# Recognition of CD209 antigen-like protein E by a nanobody

The target was CD209 antigen-like protein E from Notothenioidei.

Target sequence: MFGSSCYFFSTQRRSWDDGRRDCEKRGADLVIIDSRQEQAFLTGFSPAAWVGMTDREREGTWVWVDGTPVNRQSLLWAPGQPDDSLGGEDCGDLRTMTQFLGLNDVNCIVRLQWICEKSLTEL

Starting nanobody, numbered sequentially along the chain: QVQLQESGGGLVQAGSSLRLACAATGSDSNIRLFGWYRQAPGKQRGMVAIINSNGLTLYADSVKGRFTISRDNAKNTVYLQMNSLKPEDTATYYCHAAALSRGEEFIEAADYWGQGTQVTVSS

The predicted pose of the binder on its target:
């Protein structure tokens, strides 16, 4: 149940930071996925899209863009993800390929589409 | 507008099977997500199973391996095959649909609910 939010799906591909900046220009931020229902709704709009999570502040500690911790067990991750072992900055994306479906971590500089979210009450 | 009509509920003995169906009518919208939820007296409504338009399925732990959700996109219909029914499965079962609402920049989810169908499993 997620009817109090609205979403923007980009057609361009940018880094995580550039995607986040675009969301901010639109009065939004990168999407925070609160439930498996919300994840299922968002999955499939693009092959890969940035969401609002990262472990850049502390490696292996994933947080949403609002600073709240990511509850790994409440969501669906792609097989073997997240991969905590890669040096450098990682950010979260949502994948829809048949063998690689779910949340995934990848270097934040990779250019992907992105999903912005804002509350309907702030429209 | 979308209207949801459930069918297939009834009174059965433990160990039996039932198949629920939910048809979406009056729809010219893309139904992104179908779900089955259930509510027993004195309990909160809980998710049973969901399926998105790409075929991603999620189940409550209590029904995993016994229930199967499926959809027929041509008929705009979602099904719940319920096998090995237990008295604990007794509830009103509700169909849910999340559809895309029209927007130029941001997309909203529009939620629709059926009236519910009773499933009663006797020992």
């Amino acid at each position: 149940m997620f009817g109090s939010s609205c979403y923007f799906f980009s057609t361009q591909r940018r880094s995580w930071d550039d995607g986040r900046r675009d969301c901010e220009k639109r009065g939004a931020d990168l999407v925070i996925i609160d439930s498996r229902q919300e994840q299922a709704f968002l999955t499939g709009f693009s092959p890969a899209a940035w969401v609002g999570m990262t472990d850049r502040e502390r490696e292996g500690t994933w947080v949403w863009v609002d600073g709240t911790p990511v509850n790994r067990q409440s969501l669906l991750w792609a097989p073997g993800q997240p991969d905590d072992s890669l040096g450098g900055e990682d950010c979260g994306d949502l994948r829809t390929m048949t063998q690689f479906l779910g949340l995934n971590d990848v270097n934040c500089i990779v250019r992907l589409q992105w999903i912005c979210e804002k509350s309907l009450t702030e429209l | 507008q979308v209207q949801l009509q459930e069918s297939g509920g009834g009174l059965v003995q433990a160990g039996s099977s039932l198949r629920l169906a939910c048809a979406a009518t009056g729809s010219d919208s893309n139904i992104r997500l179908f779900g089955w939820y259930r509510q027993a007296p004195g309990k909160q409504r809980g998710m049973v199973a969901i399926i998105n338009s790409n075929g991603l399925t999620l189940y409550a732990d209590s029904v995993k391996g016994r229930f199967t959700i499926s959809r027929d996109n041509a008929k705009n219909t979602v099904y719940l095959q319920m096998n090995s029914l237990k008295p604990e499965d007794t509830a009103t079962y509700y169909c849910h649909a999340a559809a895309l609402s029209r927007g130029e920049e941001f997309i909203e989810a529009a939620d629709y609910w059926g009236q519910g169908t009773q499933v009663t499993v006797s020992s």

All structures and binding outcomes here were predicted, with no measurements behind them.

## CDR1, CDR2 and the target helix

Round 1 tested L33D, and with it the binder was predicted to bind worse. In CDR1, L33 had rested against A40 of a target helix. The aspartate instead met target F41 and hydrogen-bonded to its backbone, which probably did not repay the cost of placing a charge on a nonpolar surface.

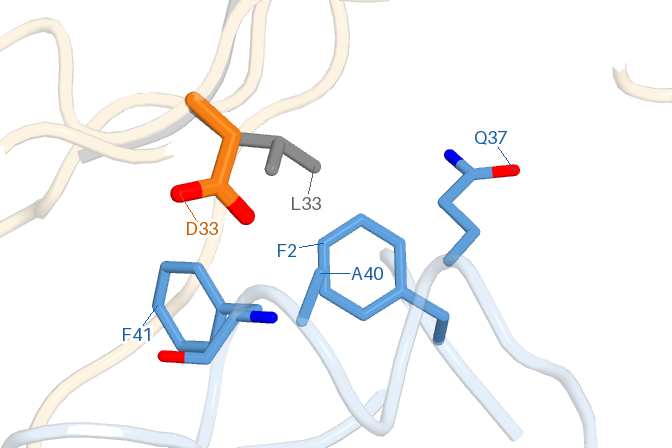
L33D beside target Q37, A40 and F41, with the old side chain gray, the new one orange and target residues blue. Here and below, any dashes link polar atoms that lie close in one sampled model; the text counts only contacts that most of the models share.

In round 2, L56A had no clear effect on predicted binding, and the parent, the best design so far, was retained. The CDR2 leucine had touched target A40, T43 and L101, whereas alanine reached only L101, and binder N52 lost its hydrogen bond to target T43. New contacts from binder L58 to target L76 and from binder D111 to target M1 may have compensated.

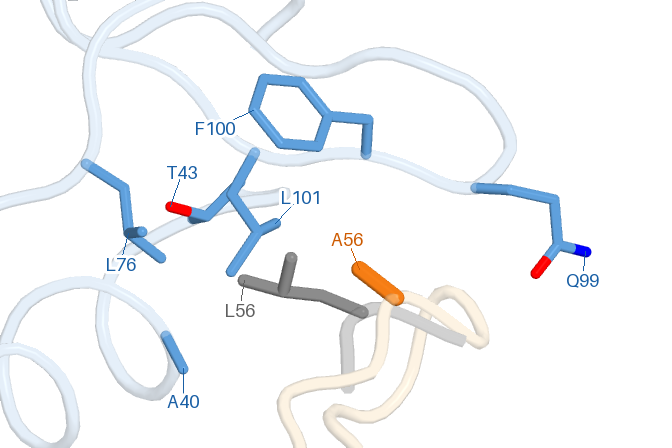
L56A beside target A40, T43, L76 and L101.

Computationally, the round 3 binder carrying R32K/L33Q/N52R bound far less favorably than the parent. Binder R32 had lain against target F41 and F45 and hydrogen-bonded to the backbone of F41 and T43; lysine made no lasting contact. Binder Q33 only grazed the helix, and R52 kept the bond to target T43 but lost that to A40. Several attachments loosened together, so no single substitution could be blamed.

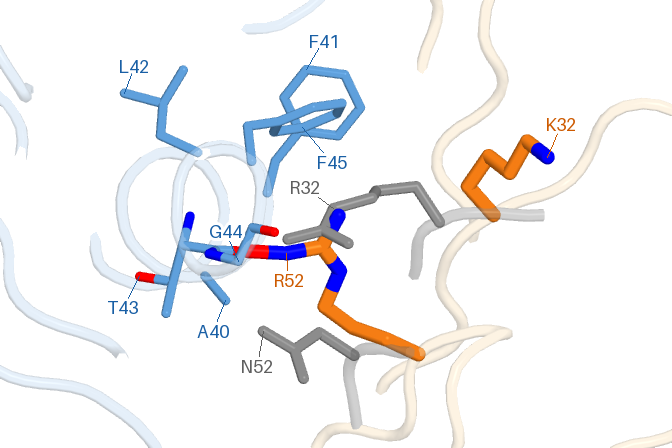
N52R and R32K beside target A40, F41, T43 and F45.

With N54L/L58I/L100F in round 4, the binder was expected to bind about equally well, and the parent stayed. Binder position 54 remained peripheral, I58 added target L76 to its contact with R36, and F100 in CDR3 reached target F9 as well as F41. The wider nonpolar contact brought no evident net benefit.

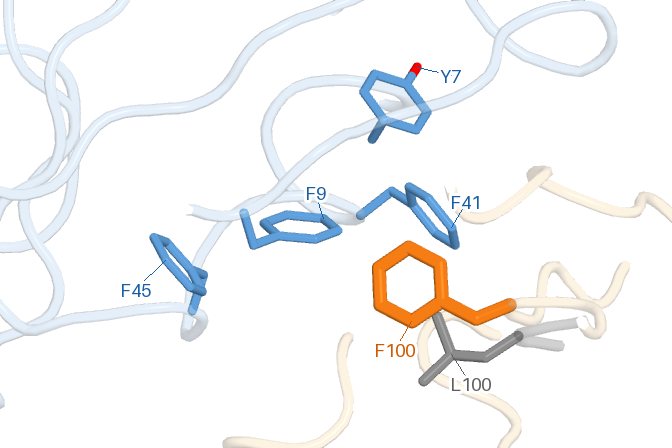
L100F beside target Y7, F9, F41 and F45.

## CDR3 along the target strand and helix

In round 5, F106W was favorable for predicted binding and gave a new parent. Binder F106 had occupied a site formed by target strand residues C6, Y7, F8 and K118, together with R26 and A28. Tryptophan kept all of these and reached target C116, while binder I107 gained target F45. The larger indole ring probably filled the site more completely.

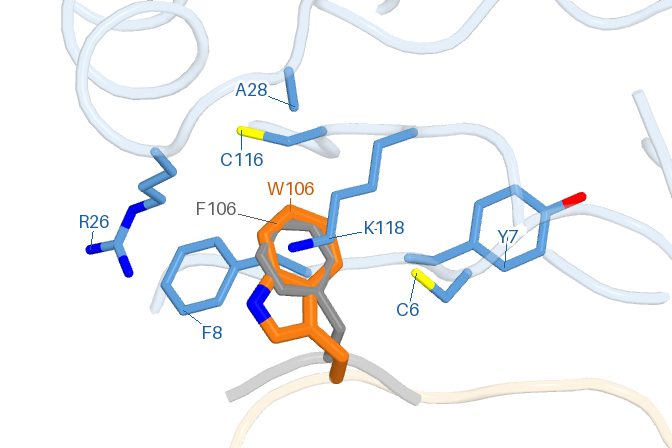
F106W among target C6, Y7, F8, R26, A28, C116 and K118.

Computationally, the round 6 binder carrying L100A bound more favorably than the parent and replaced it. Leucine had touched target F41 and F45, and alanine kept only F41. However, binder A109 gained a backbone-to-backbone hydrogen bond with target S5, and binder framework residue Y37 met target Q37. Removing bulk may have let CDR3 settle closer to the strand.

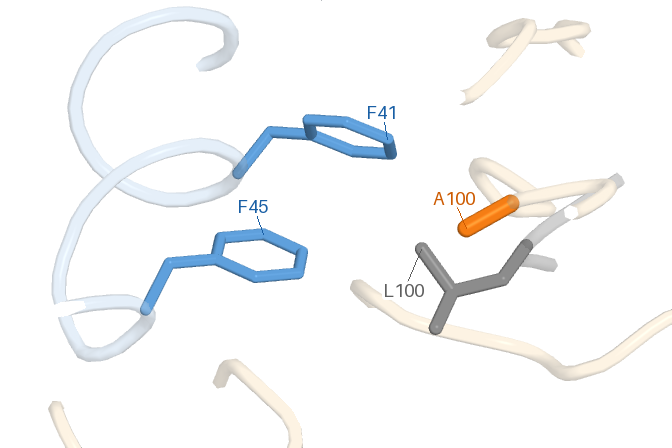
L100A beside target F41 and F45.

## The aromatic patch and the target's amino terminus

With R32N/L58D/A110L in round 7, the binder was predicted to bind about as well as the F106W/L100A parent, which was kept. Binder N32 still touched target F41 but lacked arginine's hydrogen bonds and its contact with F45. Binder D58 formed a salt bridge with target R36, possibly offsetting that loss, while position 110 stayed out of steady contact.

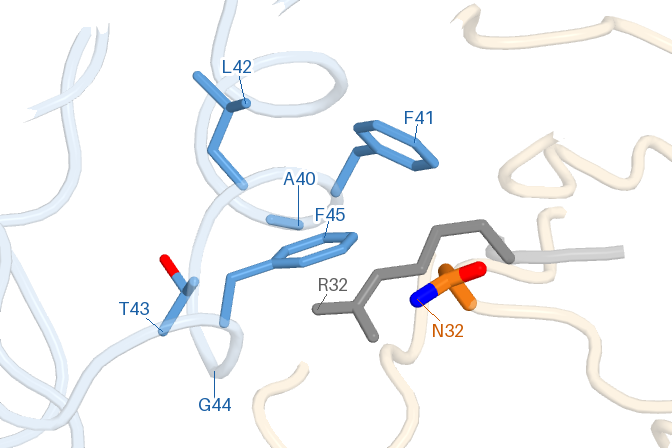
R32N beside target F41, T43 and F45.

In round 8, D111Q was essentially neutral for predicted binding and was not adopted. Aspartate had touched target M1 and F2 and hydrogen-bonded to the F2 backbone; glutamine simply lay against F2. The bond between binder A109 and target S5 also disappeared, suggesting that neither hydrogen bond was essential.

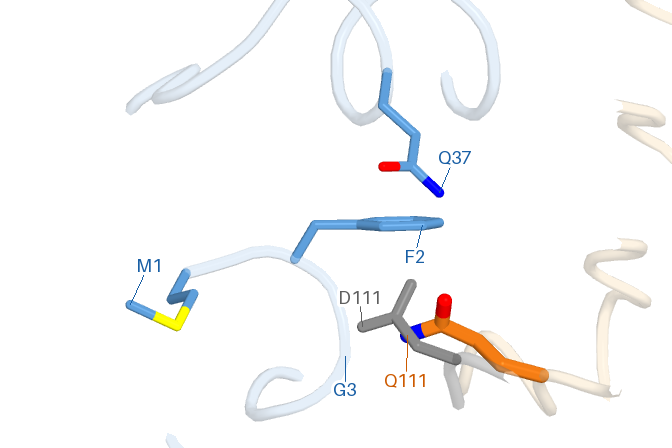
D111Q beside target M1, F2 and G3.

In the calculations for round 9, the binder carrying R32Y/I50V/D111T bound less favorably than the parent. Tyrosine preserved contact with target F41 and F45 but exchanged arginine's hydrogen bonds for one to the G44 backbone. The shorter valine lost target Q37, and threonine retained only nonbonded contact with target F2. Any of these changes could have contributed.

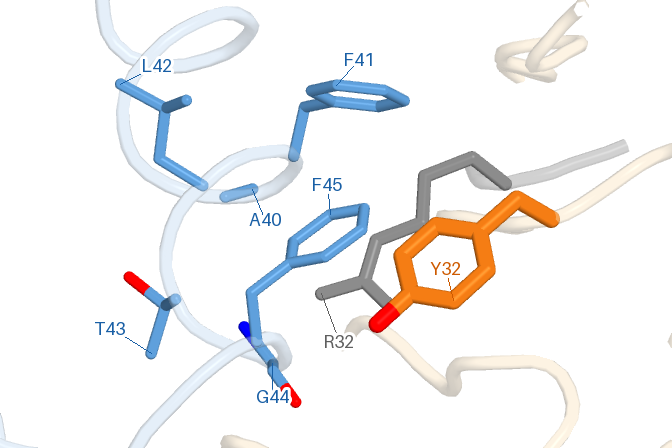
R32Y beside target F41, G44 and F45.

With A100F in round 10, the binder was expected to bind worse. The ring added target F9 to the existing F41 contact, but binder L33 and Y37 both lost target Q37, and binder A98 lost target F2. Together with rounds 4 and 6, this suggested that leucine and phenylalanine were both too bulky here for the surrounding residues to fit at their best.

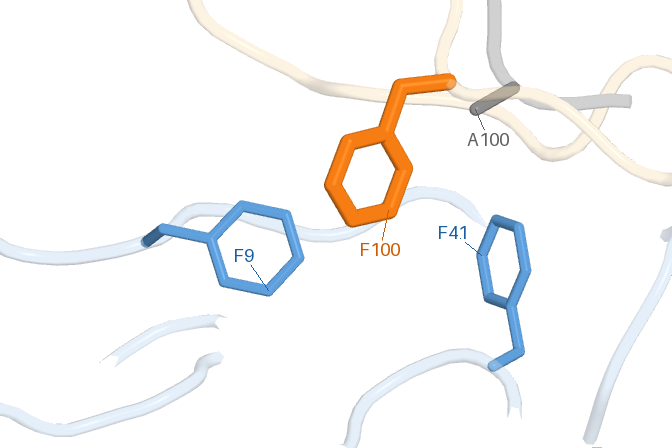
A100F beside target F9 and F41.

## The strand site and its neighbors

In round 11, R32N/E105G/W106F was unfavorable for predicted binding. Glycine removed the salt bridge from binder E105 to target R26, and binder N32 again lacked arginine's hydrogen bonds. Phenylalanine touched the same target residues as tryptophan. The lost charge pair and a more flexible CDR3 were plausible causes, although neither was separated from the effect of the smaller ring.

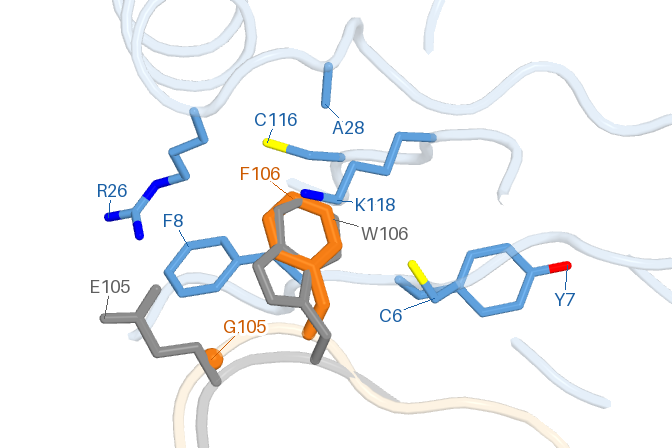
W106F and E105G beside target Y7, F8, R26 and C116.

Computationally, the round 12 binder carrying R32N/L56N/W106F compared unfavorably with the parent. Binder N32 held only target F41, N56 gave up target A40 and T43 and scarcely reached L101, and F106 lost target C116. Binder N52 also lost its bond to target T43. The result agreed with the preference for tryptophan in round 5, though the other substitutions may have mattered too.

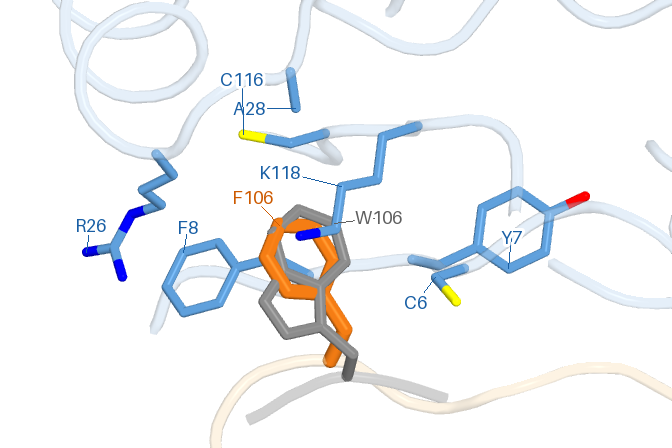
W106F among target C6, Y7, F8, R26, A28, C116 and K118.

With I107K in round 13, the binder was predicted to bind worse. Lysine preserved both the backbone hydrogen bond with target Y7 and the contacts with F9 and F45. Elsewhere, binder R32 lost its bond to target F41, and binder Y37 left target Q37. The aromatic surface probably suited a branched hydrocarbon better than a charged side chain that prefers water.

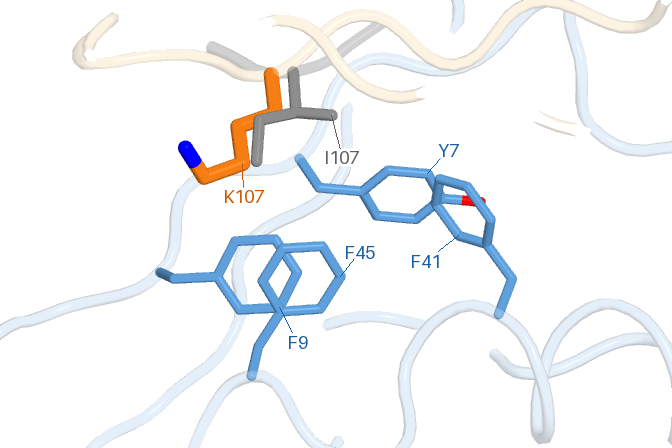
I107K beside target Y7, F9, F41 and F45.

## The helix and the interface rim

In round 14, R32N/G103L/D111Q was favorable for predicted binding, and all three substitutions entered the parent. Binder N32 retained only target F41, Q111 retained only target F2, and position 103 made no persistent contact before or after. Although binder L56 gained target L76, the contacts did not explain the improvement. D111Q alone had been neutral and the other two were never tested singly, so none could be credited.

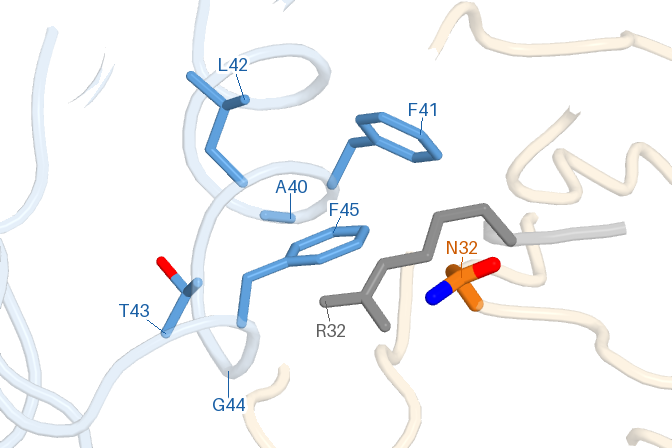
R32N beside target A40, F41, T43 and F45.

Computationally, the round 15 binder carrying A99I bound comparably to the parent, which was retained. Both side chains merely brushed target F41, so the extra bulk apparently had little to engage. The backbone of binder Y59 gained a hydrogen bond to target R36, while binder L33 lost target F41.

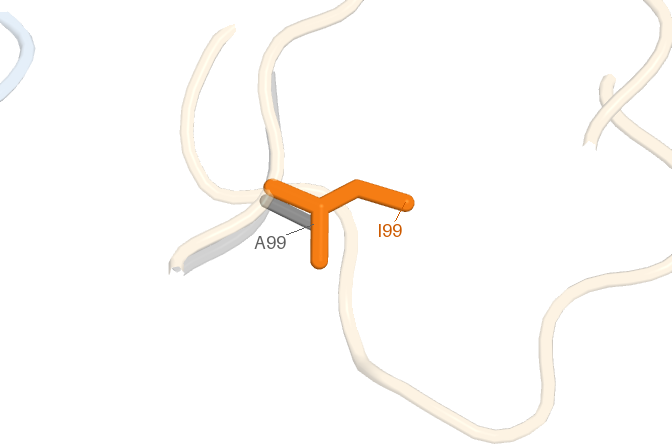
A99I, with no target residue near enough to be drawn.

With D28T/L56N/Q111D in round 16, the binder was expected to bind worse. Binder position 28 had no steady contact in either form, and position 111 kept target F2. Binder N56, however, lost leucine's contacts with target A40, T43, L76 and L101. CDR2 shifted toward target F100, with binder N52 losing its hydrogen bonds and L58 leaving target R36. As in round 12, a polar residue at position 56 may have unsettled the loop.

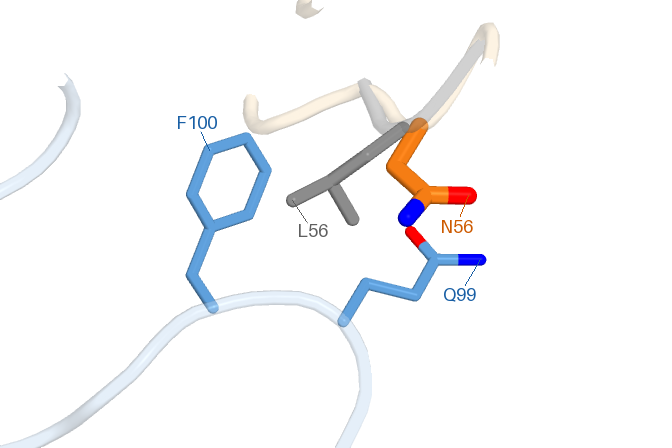
L56N beside target Q99 and F100, with the old binder superimposed on the new pose.

## The interface as a whole

The best design came from round 14 and carried R32N/L100A/G103L/W106/D111Q, its tryptophan supplied by F106W. It was predicted to bind far better than the starting nanobody, and its interface was modelled with confidence.

Final sequence: QVQLQESGGGLVQAGSSLRLACAATGSDSNINLFGWYRQAPGKQRGMVAIINSNGLTLYADSVKGRFTISRDNAKNTVYLQMNSLKPEDTATYYCHAAAASRLEEWIEAAQYWGQGTQVTVSS

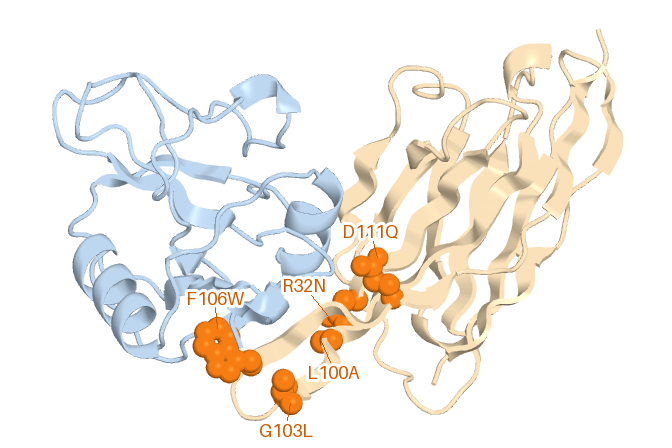
The final complex, with the target pale blue, the binder pale orange and side chains that differ from the start as orange spheres.

The predictions favored a CDR3 with tryptophan at 106 in the strand site, a hydrophobic isoleucine at 107 against target F9 and F45, and a small alanine at 100. Single substitutions supported each preference. Keeping binder E105 opposite target R26 also appeared useful, on less direct evidence.

Around the target helix, the favored designs retained nonpolar binder L33, I50 and L56, with N52 bonding to the target backbone. Alanine was tolerated at binder position 56, and the charges at 32 and 111 were dispensable. The predictions argued against aspartate at 33, lysine at 107, bulk at 100 and, less certainly, asparagine at 56.